Client: My target is a STAS/SEC14 domain-containing protein from Blastopirellula, possibly just one domain of it: MVSQVDFTIEDDILVAKVSGVWRKPADSLATLQQILEKAEAEDLHQVLYLSEVTGSAPSTLEAHFLGERAAAILGPLVLGYVPVAEREAKLEESVRFITQVAQNRGLLSRQFADQTAARGWLSRQRAG

The starting design is an antibody Fv: VH: EVQLVESGGGLIQPGGSLRLSCVVSGFKLYYYGMSWIRQAPGKGLEWVSVIETNGDTYYADSVKGRFTISRDSSQNTLYLQMNSLRAEDTAVYYCARLTLYLDAWGQGTLVTVSS VL: DIQMTQSPSPLSASVGDRVTITCQASQDIDTFLNWYQQKPGKAPKLLIHDASKLQAGVPSRFSGSGSGTDFTFTISSLQPEDIATYYCQQDYSDLLTFGGGTKVEIK

Predicted complex (target, then binder):
């Protein structure tokens, strides 16, 4: 496995810190499934996804596929995404596109520049 | 322990309707996709339908328009409504949990469509 | 629709033999292929996911390989309890199609 997920729970938010080198779509899907299963085990619905993932950006076709699958897998959850490492522009563009595809398929998700904004947004979604 | 228990199978005439149920335990249905798979006597596995965690549904061409997959997450129960049944729908029907894979299966319920 | 073609079917082998089953997809499905075992009178059991990754508790004599369109399932040393029908299944599309199955019998 070229990626790793570390979980903590903070104020009823599941914090998923994802690290490693991205190789292929199946690695991303495995990560998303781990997040879902941890959320179920802890009866949580808000996820803060902290990404330290490096490596090549997914192709446009791969990013579209990932967005569709992310919505299908994480459907019951609310996701705030935060890149916590400096990243190449192509990777940032891919994540933005993945997020847009997932949103179009009904996933309540957003990308943020920092954790404070993400945590605030996640808290407001729970209250609403 | 993860368990899936199908029920509602039986003998029905062509053109009839049945509703299958699958009661799950050991996991919360709300968090998982679910699928129906069938197996005609002496034949292989045939995927029938899936419902994803986000509520999207998909059907095999052979059942599209006649079968409806649905769920009641509060009762941890998956359903398959089968209308306009045909002889070729005769099979053991399995429910299965969909993670990235069909990783847990029930023992099946037999549906026989015959005059 | 993505069609899955398995071979051989059926297959007879002796205890201790290396058994190989192949599965071919009608289009590129990357590594989104799973292998199931169904013993007579029982529900199917997932053995391998993502082409090559063993489920917990599955004996190491089982293995899988391949990507794209051509996939292989292997039992390195056939045991009597491995008498079953084996199915491949793709999950690249939302239409989770299965191969036709390979019945493995002891000579």
């Amino acid at each position: 496995m070229v990626s790793q997920v570390d979980f903590t729970i903070e104020d009823d938010i599941l914090v998923a810190k994802v690290s490693g080198v991205w190789r292929k779509p199946a690695d991303s899907l495995a990560t998303l499934q781990q997040i879902l299963e941890k959320a179920e085990a802890e009866d949580l619905h808000q996820v803060l996804y902290l990404s330290e993932v490096t490596g090549s950006a997914p192709s446009t076709l791969e990013a579209h596929f990932l967005g569709e699958r992310a919505a299908a897998i994480l459907g019951p959850l609310v996701l705030g995404y935060v890149p916590v490492a400096e990243r190449e522009a192509k990777l940032e563009e891919s994540v933005r596109f993945i997020t847009q595809v997932a949103q179009n398929r009904g996933l309540l998700s957003r990308q943020f520049a920092d954790q404070t904004a993400a945590r605030g947004w996640l808290s407001r979604q729970r209250a609403g | 322990e993860v368990q899936l228990v199908e029920s509602g199978g039986g003998l029905i005439q062509p053109g009839g309707s049945l509703r299958l149920s699958c009661v799950v335990s050991g996991f919360k249905l709300y968090y998982y996709g679910m699928s129906w798979i069938r197996q005609a006597p002496g034949k292989g596995l045939e995927w029938v339908s899936v419902i994803e965690t986000n509520g999207d549904t998909y059907y095999a061409d052979s059942v599209k328009g006649r079968f409806t997959i649905s769920r009641d997450s509060s009762q941890n129960t998956l359903y398959l409504q089968m209308n306009s049944l045909r002889a070729e729908d005769t099979a053991v029907y399995y429910c299965a949990r969909l993670t990235l894979y069909l990783d847990a299966w029930g023992q099946g319920t037999l549906v026989t469509v015959s005059s | 629709d993505i069609q899955m073609t398995q071979s051989p079917s059926p297959l007879s082998a002796s205890v201790g033999d290396r058994v190989t089953i192949t599965c071919q997809a009608s289009q590129d499905i990357d590594t989104f292929l799973n292998w199931y075992q169904q013993k007579p009178g029982k529900a199917p059991k997932l053995l391998i996911h993502d082409a090559s990754k063993l489920q917990a508790g599955v004996p190491s004599r089982f293995s899988g390989s391949g990507s794209g369109t051509d996939f292989t399932f292997t039992i390195s040393s056939l045991q009597p309890e491995d008498i079953a029908t084996y199915y491949c299944q793709q999950d690249y599309s939302d239409l989770l199609t299965f191969g036709g199955g390979t019945k493995v019998e002891i000579k």

How does it sit on the target?

Consultant: The prediction cannot place it with any confidence. All the structures and binding outcomes here are computed, not measured. Residues are numbered sequentially along each chain, and those called heavy or light belong to the antibody. Each trial is compared with the parent sequence, meaning the best design so far.

Client: What happens with heavy Tyr30 to Lys, in CDR-H1?

Consultant: It ranks lower. A flexible, positive side chain replaces an aromatic ring, but neither version has a reliable pose, so there are no contacts to explain the difference.

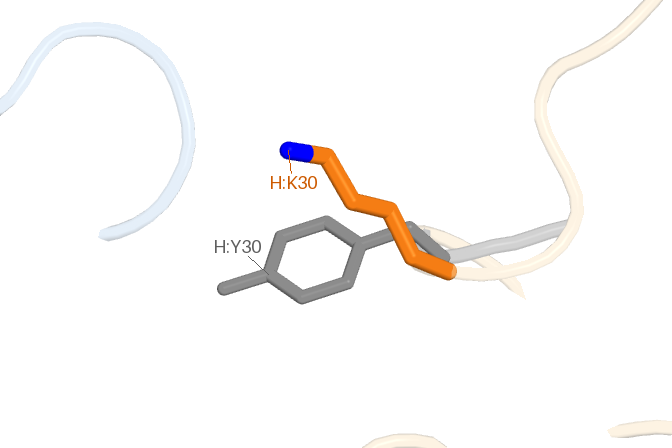
Heavy Tyr30 to Lys, with the old binder laid onto the new pose and no target residue near enough to draw; close-ups show the old side chain in gray, the new in orange and target residues in blue. Here and below, any dashes link polar atoms that lie close in one sampled model; only those that persist from model to model count as bonds in the text.

Client: And heavy Thr53 to Phe, in CDR-H2?

Consultant: Predicted affinity falls. The mutation puts a bulky ring where a small hydroxyl-bearing side chain was, and the antibody's placement stays uncertain.

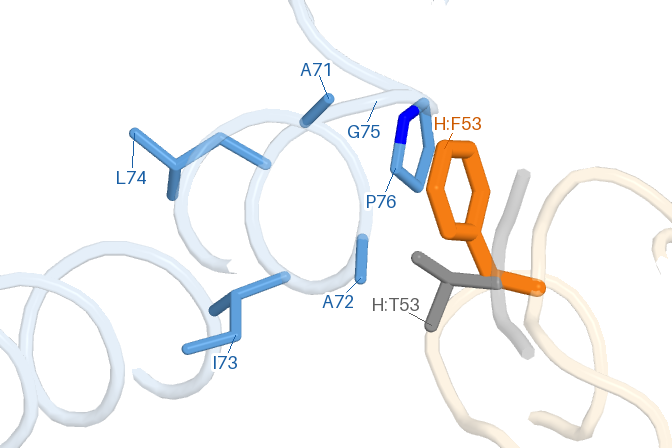
Heavy Thr53 to Phe, with target residues Ala71 through Pro76.

Client: What about heavy Thr53 to Tyr?

Consultant: That comes out behind in the prediction, again without a settled pose. Tyr has a hydroxyl like Thr, but at the far end of a ring. Both aromatic results may reflect limited room here.

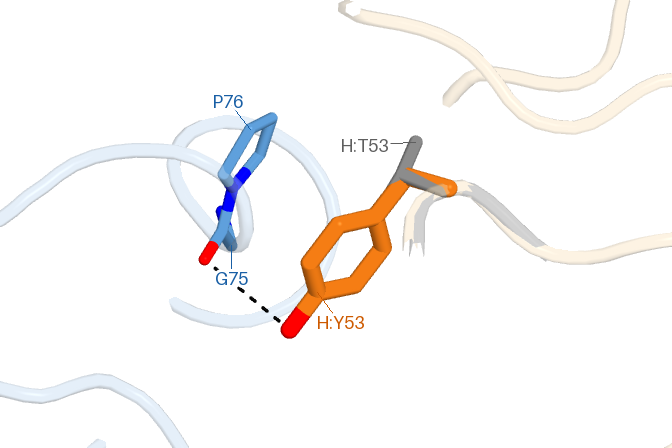
Heavy Thr53 to Tyr, with the old binder laid onto the new pose, beside target Gly75 and Pro76.

Client: How does light Tyr92 to Ser fare, in CDR-L3?

Consultant: It is predicted to impair binding. Ser removes a broad aromatic surface, though with both poses uncertain I cannot tie the loss to a contact. The starting design remains the parent sequence.

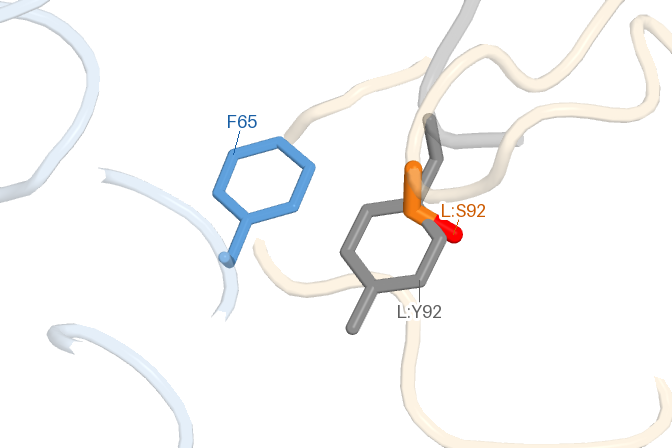
Light Tyr92 to Ser, with target Phe65.

Client: And heavy Thr53 to Ser?

Consultant: Predicted affinity rises sharply, and this becomes the parent sequence. The antibody now has a well-defined pose, in which heavy Ser53 hydrogen-bonds to the backbone of target Ala72 and Ile73, at the end of a helix. Ser is Thr without its methyl group. My inference is that a hydroxyl fits this close to the backbone only with little bulk around it, which also agrees with the Phe and Tyr results.

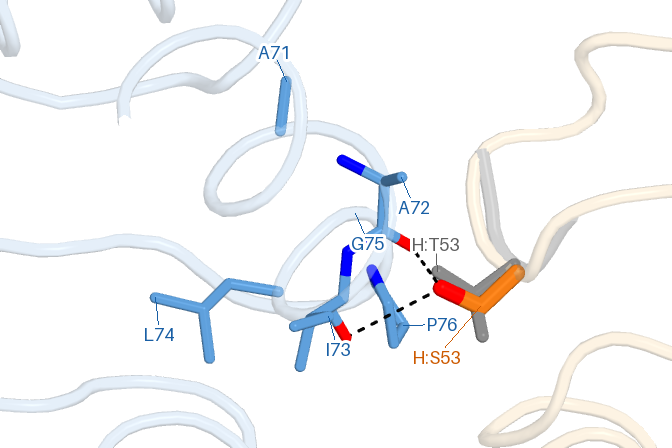
Heavy Thr53 to Ser, with target residues Ala71 through Pro76.

Client: What does light Phe32 to Leu do, in CDR-L1?

Consultant: The variant ranks lower. Both side chains rest against target Leu29 and Phe65, so the partners alone don't explain it, though a flat ring may cover that hydrophobic patch better. Elsewhere, heavy Thr99 gains contact with target Gln33, heavy Tyr31 loses target Ala39, and heavy Asp103 comes near the similarly charged target Glu37.

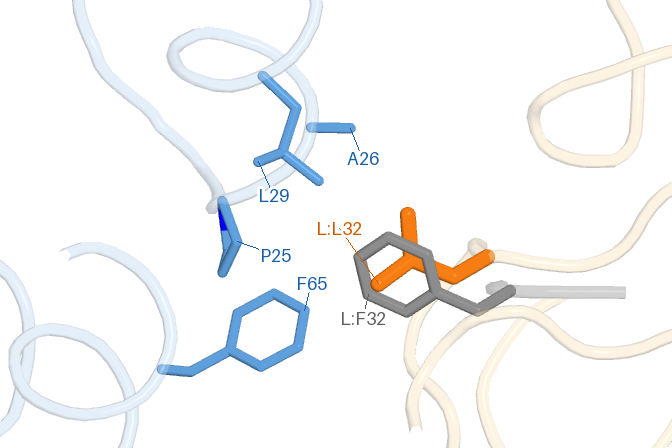
Light Phe32 to Leu, with target Pro25, Ala26, Leu29 and Phe65.

Client: How about heavy Tyr32 to Arg, in CDR-H1?

Consultant: Predicted affinity is lower. The Tyr lies against target Leu36 and Glu40 and hydrogen-bonds to that glutamate. Arg makes a salt bridge with the glutamate but gives up the packing, and heavy Lys28 loses its contact with the same residue. New contacts, including heavy Tyr31 with target Asp43 and Leu77, apparently don't compensate.

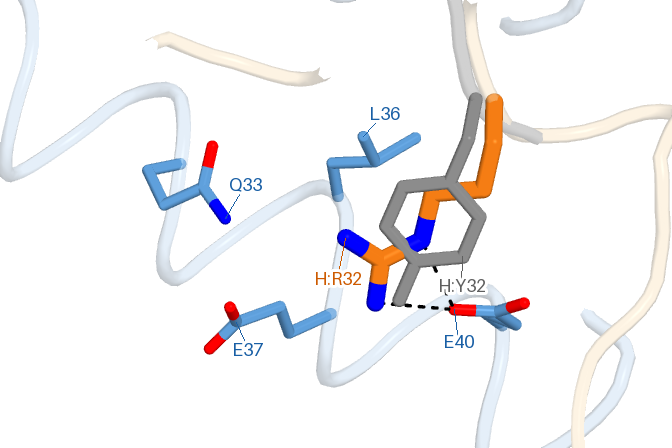
Heavy Tyr32 to Arg, with target Gln33, Leu36, Glu37 and Glu40.

Client: And its neighbor, heavy Tyr31 to Phe?

Consultant: This mutation is predicted to impair binding. The ring still meets target Leu36, Ala39 and Glu40, and adds His45 and Pro76. Without the hydroxyl, however, the hydrogen bond to the backbone of target Leu44 is gone. That suggests the polar anchor is worth more than the extra ring contacts.

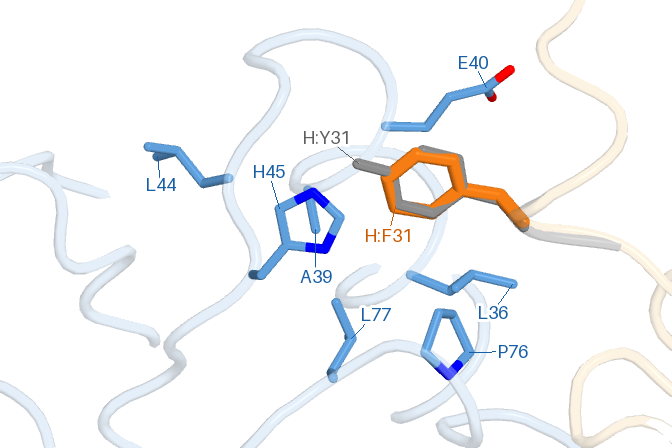
Heavy Tyr31 to Phe, with target residues including Leu36, Ala39, Glu40, Leu44, His45 and Pro76.

Client: What about heavy Tyr30 to Arg?

Consultant: It comes out far behind in the prediction. In the parent sequence, the Tyr leans on target Pro76 and hydrogen-bonds to its backbone. With Arg, the antibody can no longer be placed reliably. Aromatic rings stack well against proline, and a long, charged chain is probably a poor substitute, consistent with the earlier Lys result.

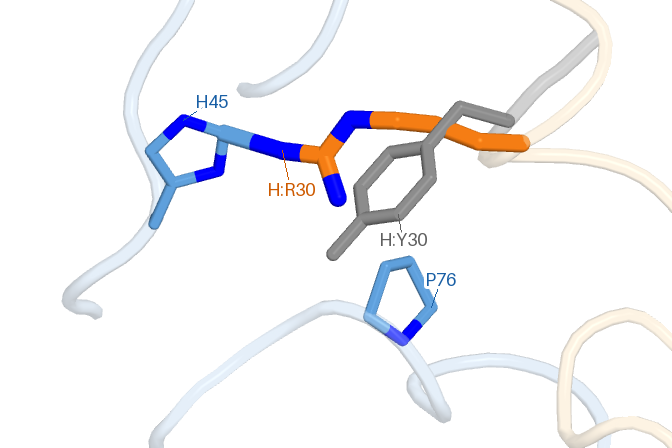
Heavy Tyr30 to Arg, with target His45 and Pro76.

Client: How does heavy Thr99 to Val do, in CDR-H3?

Consultant: It is predicted to improve binding and joins heavy Ser53 in the parent sequence. Thr only grazes target Gln33 and Glu37, whereas Val settles against Gln33 and Leu36. Swapping a hydroxyl for a methyl keeps the shape and plausibly suits this partly hydrophobic helix face. Heavy Tyr101 also gains a hydrogen bond to target Gln33, and heavy Tyr31 reaches target Leu77. On the other side, heavy Lys28 loses target Glu40 and heavy Asp103 approaches target Glu37.

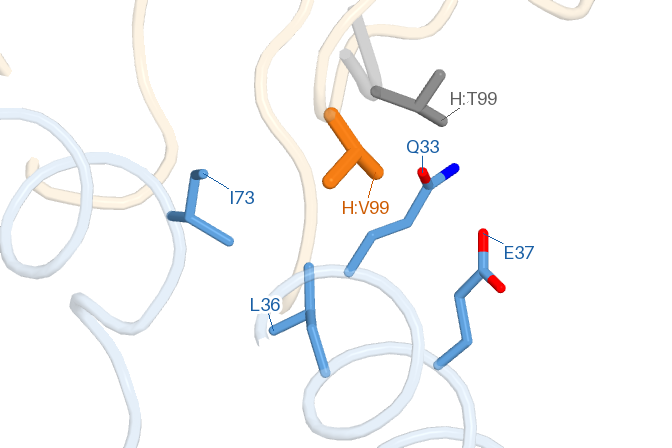
Heavy Thr99 to Val, with target Gln33, Leu36, Glu37 and Ile73.

Client: And heavy Tyr32 to Lys?

Consultant: Predicted affinity falls steeply. Like Arg, Lys trades the ring's packing and hydrogen bond for a salt bridge with target Glu40. Target Leu36 loses contact with both this position and heavy Val99, and light Asp30 comes near the negative target Glu62. The two results suggest that pairing charges cannot replace an aromatic cover over target Leu36.

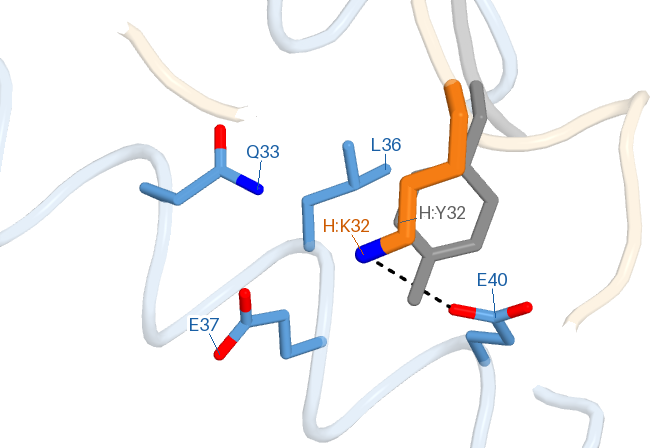
Heavy Tyr32 to Lys, with target Gln33, Leu36, Glu37 and Glu40.

Client: What happens with light Asp94 to Asn, in CDR-L3?

Consultant: Predicted affinity is about the same, and the parent sequence keeps Asp. The salt bridge with target Arg69 dwindles to a glancing contact, while heavy Asp56 gains one with target Arg105 and heavy Lys28 regains target Glu40. Either these changes offset each other or the original bridge contributes little.

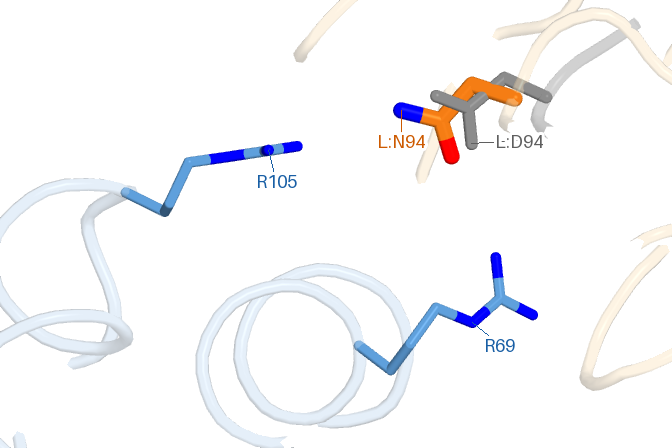
Light Asp94 to Asn, with target Arg69 and Arg105.

Client: And heavy Tyr101 to His, in CDR-H3?

Consultant: That ranks lower. Tyr both lies against target Gln33 and hydrogen-bonds to it, while His keeps no lasting contact with the target, probably because it is too short. Light Lys53 also ends up near target Lys24, pairing two positive charges.

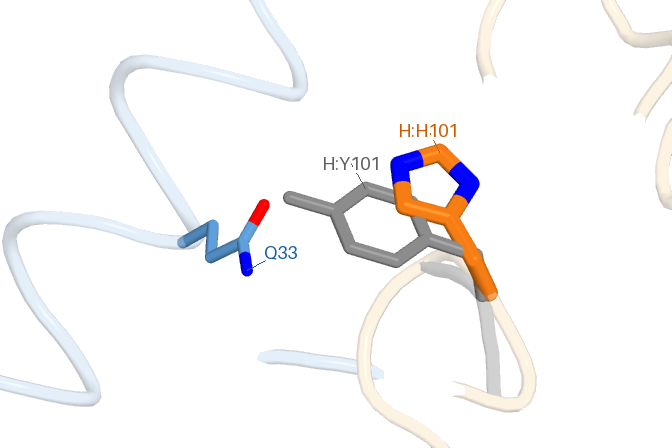
Heavy Tyr101 to His, with target Gln33.

Client: What about heavy Leu100 to Glu, in the same loop?

Consultant: It is predicted to impair binding severely. Leu nestles among target Leu29, Gln33 and Ile73, and with Glu the pose becomes uncertain. The likely cause is the cost of burying a charge in a largely hydrophobic site.

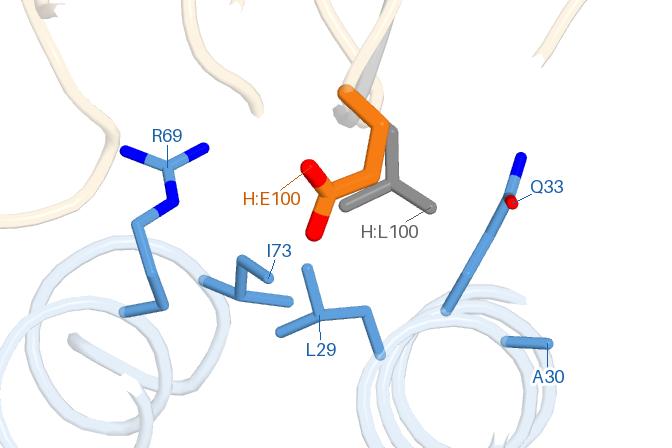
Heavy Leu100 to Glu, with the variant laid onto the earlier design's pose, among target Leu29, Ala30, Gln33, Arg69 and Ile73.

Client: And heavy Leu100 to Tyr?

Consultant: Predicted affinity is higher, and the mutation is carried forward. Tyr meets the same target residues, Leu29, Gln33 and Ile73, and its larger ring may fill the site more fully without adding a charge. Elsewhere, heavy Glu52 gains a salt bridge with target Arg105, heavy Ser53 adds a backbone-to-backbone hydrogen bond with target Ala72, and heavy Lys28 touches target Glu40 again. Heavy Val99 does lose target Leu36.

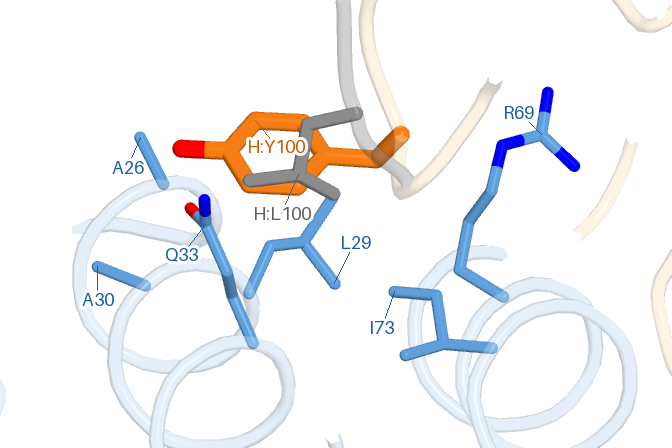
Heavy Leu100 to Tyr, with target Ala26, Leu29, Ala30, Gln33, Arg69 and Ile73.

Client: Which design is best overall?

Consultant: The one combining heavy Thr53 to Ser, Thr99 to Val and Leu100 to Tyr. It ranks far higher than the start, and its interface is predicted with confidence.

Its sequence is: VH: EVQLVESGGGLIQPGGSLRLSCVVSGFKLYYYGMSWIRQAPGKGLEWVSVIESNGDTYYADSVKGRFTISRDSSQNTLYLQMNSLRAEDTAVYYCARLVYYLDAWGQGTLVTVSS VL: DIQMTQSPSPLSASVGDRVTITCQASQDIDTFLNWYQQKPGKAPKLLIHDASKLQAGVPSRFSGSGSGTDFTFTISSLQPEDIATYYCQQDYSDLLTFGGGTKVEIK

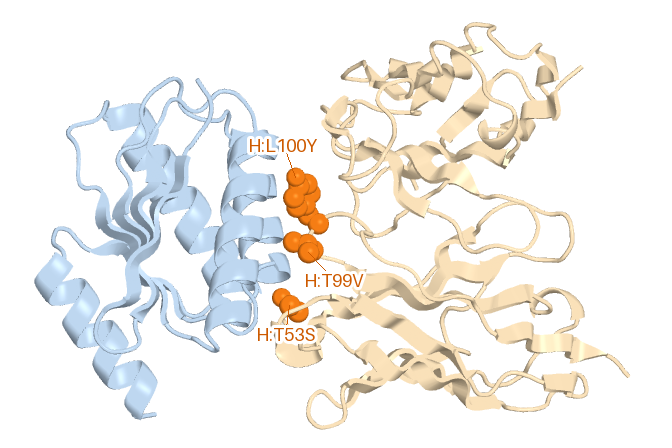
The whole final complex, with the target in pale blue, the binder in pale orange and the side chains that differ from the start as orange spheres.

Client: So what does this target want from a binder?

Consultant: The predictions favor aromatic cover over its helices, anchored by hydrogen bonds. Heavy Tyr100 occupies the site formed by target Leu29, Gln33 and Ile73, with light Phe32 nearby on target Leu29 and Phe65, and light Tyr92 also on Phe65. Target Gln33 suits the small, nonpolar heavy Val99 and the long reach of heavy Tyr101. Heavy Tyr31 and Tyr32 supply rings and hydroxyls around target Leu36, Glu40 and Leu44, while heavy Tyr30 covers target His45 and Pro76. The backbone around target Ala72 and Ile73 favors a very small hydrogen-bonding side chain, heavy Ser53.

Salt bridges to target Asp43, Arg69 and Arg105 are also modelled, though the one to Arg69 can go with little predicted change. The predictions argue against bulk at heavy 53, a negative charge at heavy 100, positive charges replacing the rings at heavy 30 and 32, losing the hydroxyl at heavy 31, and smaller side chains at heavy 101, light 32 or light 92.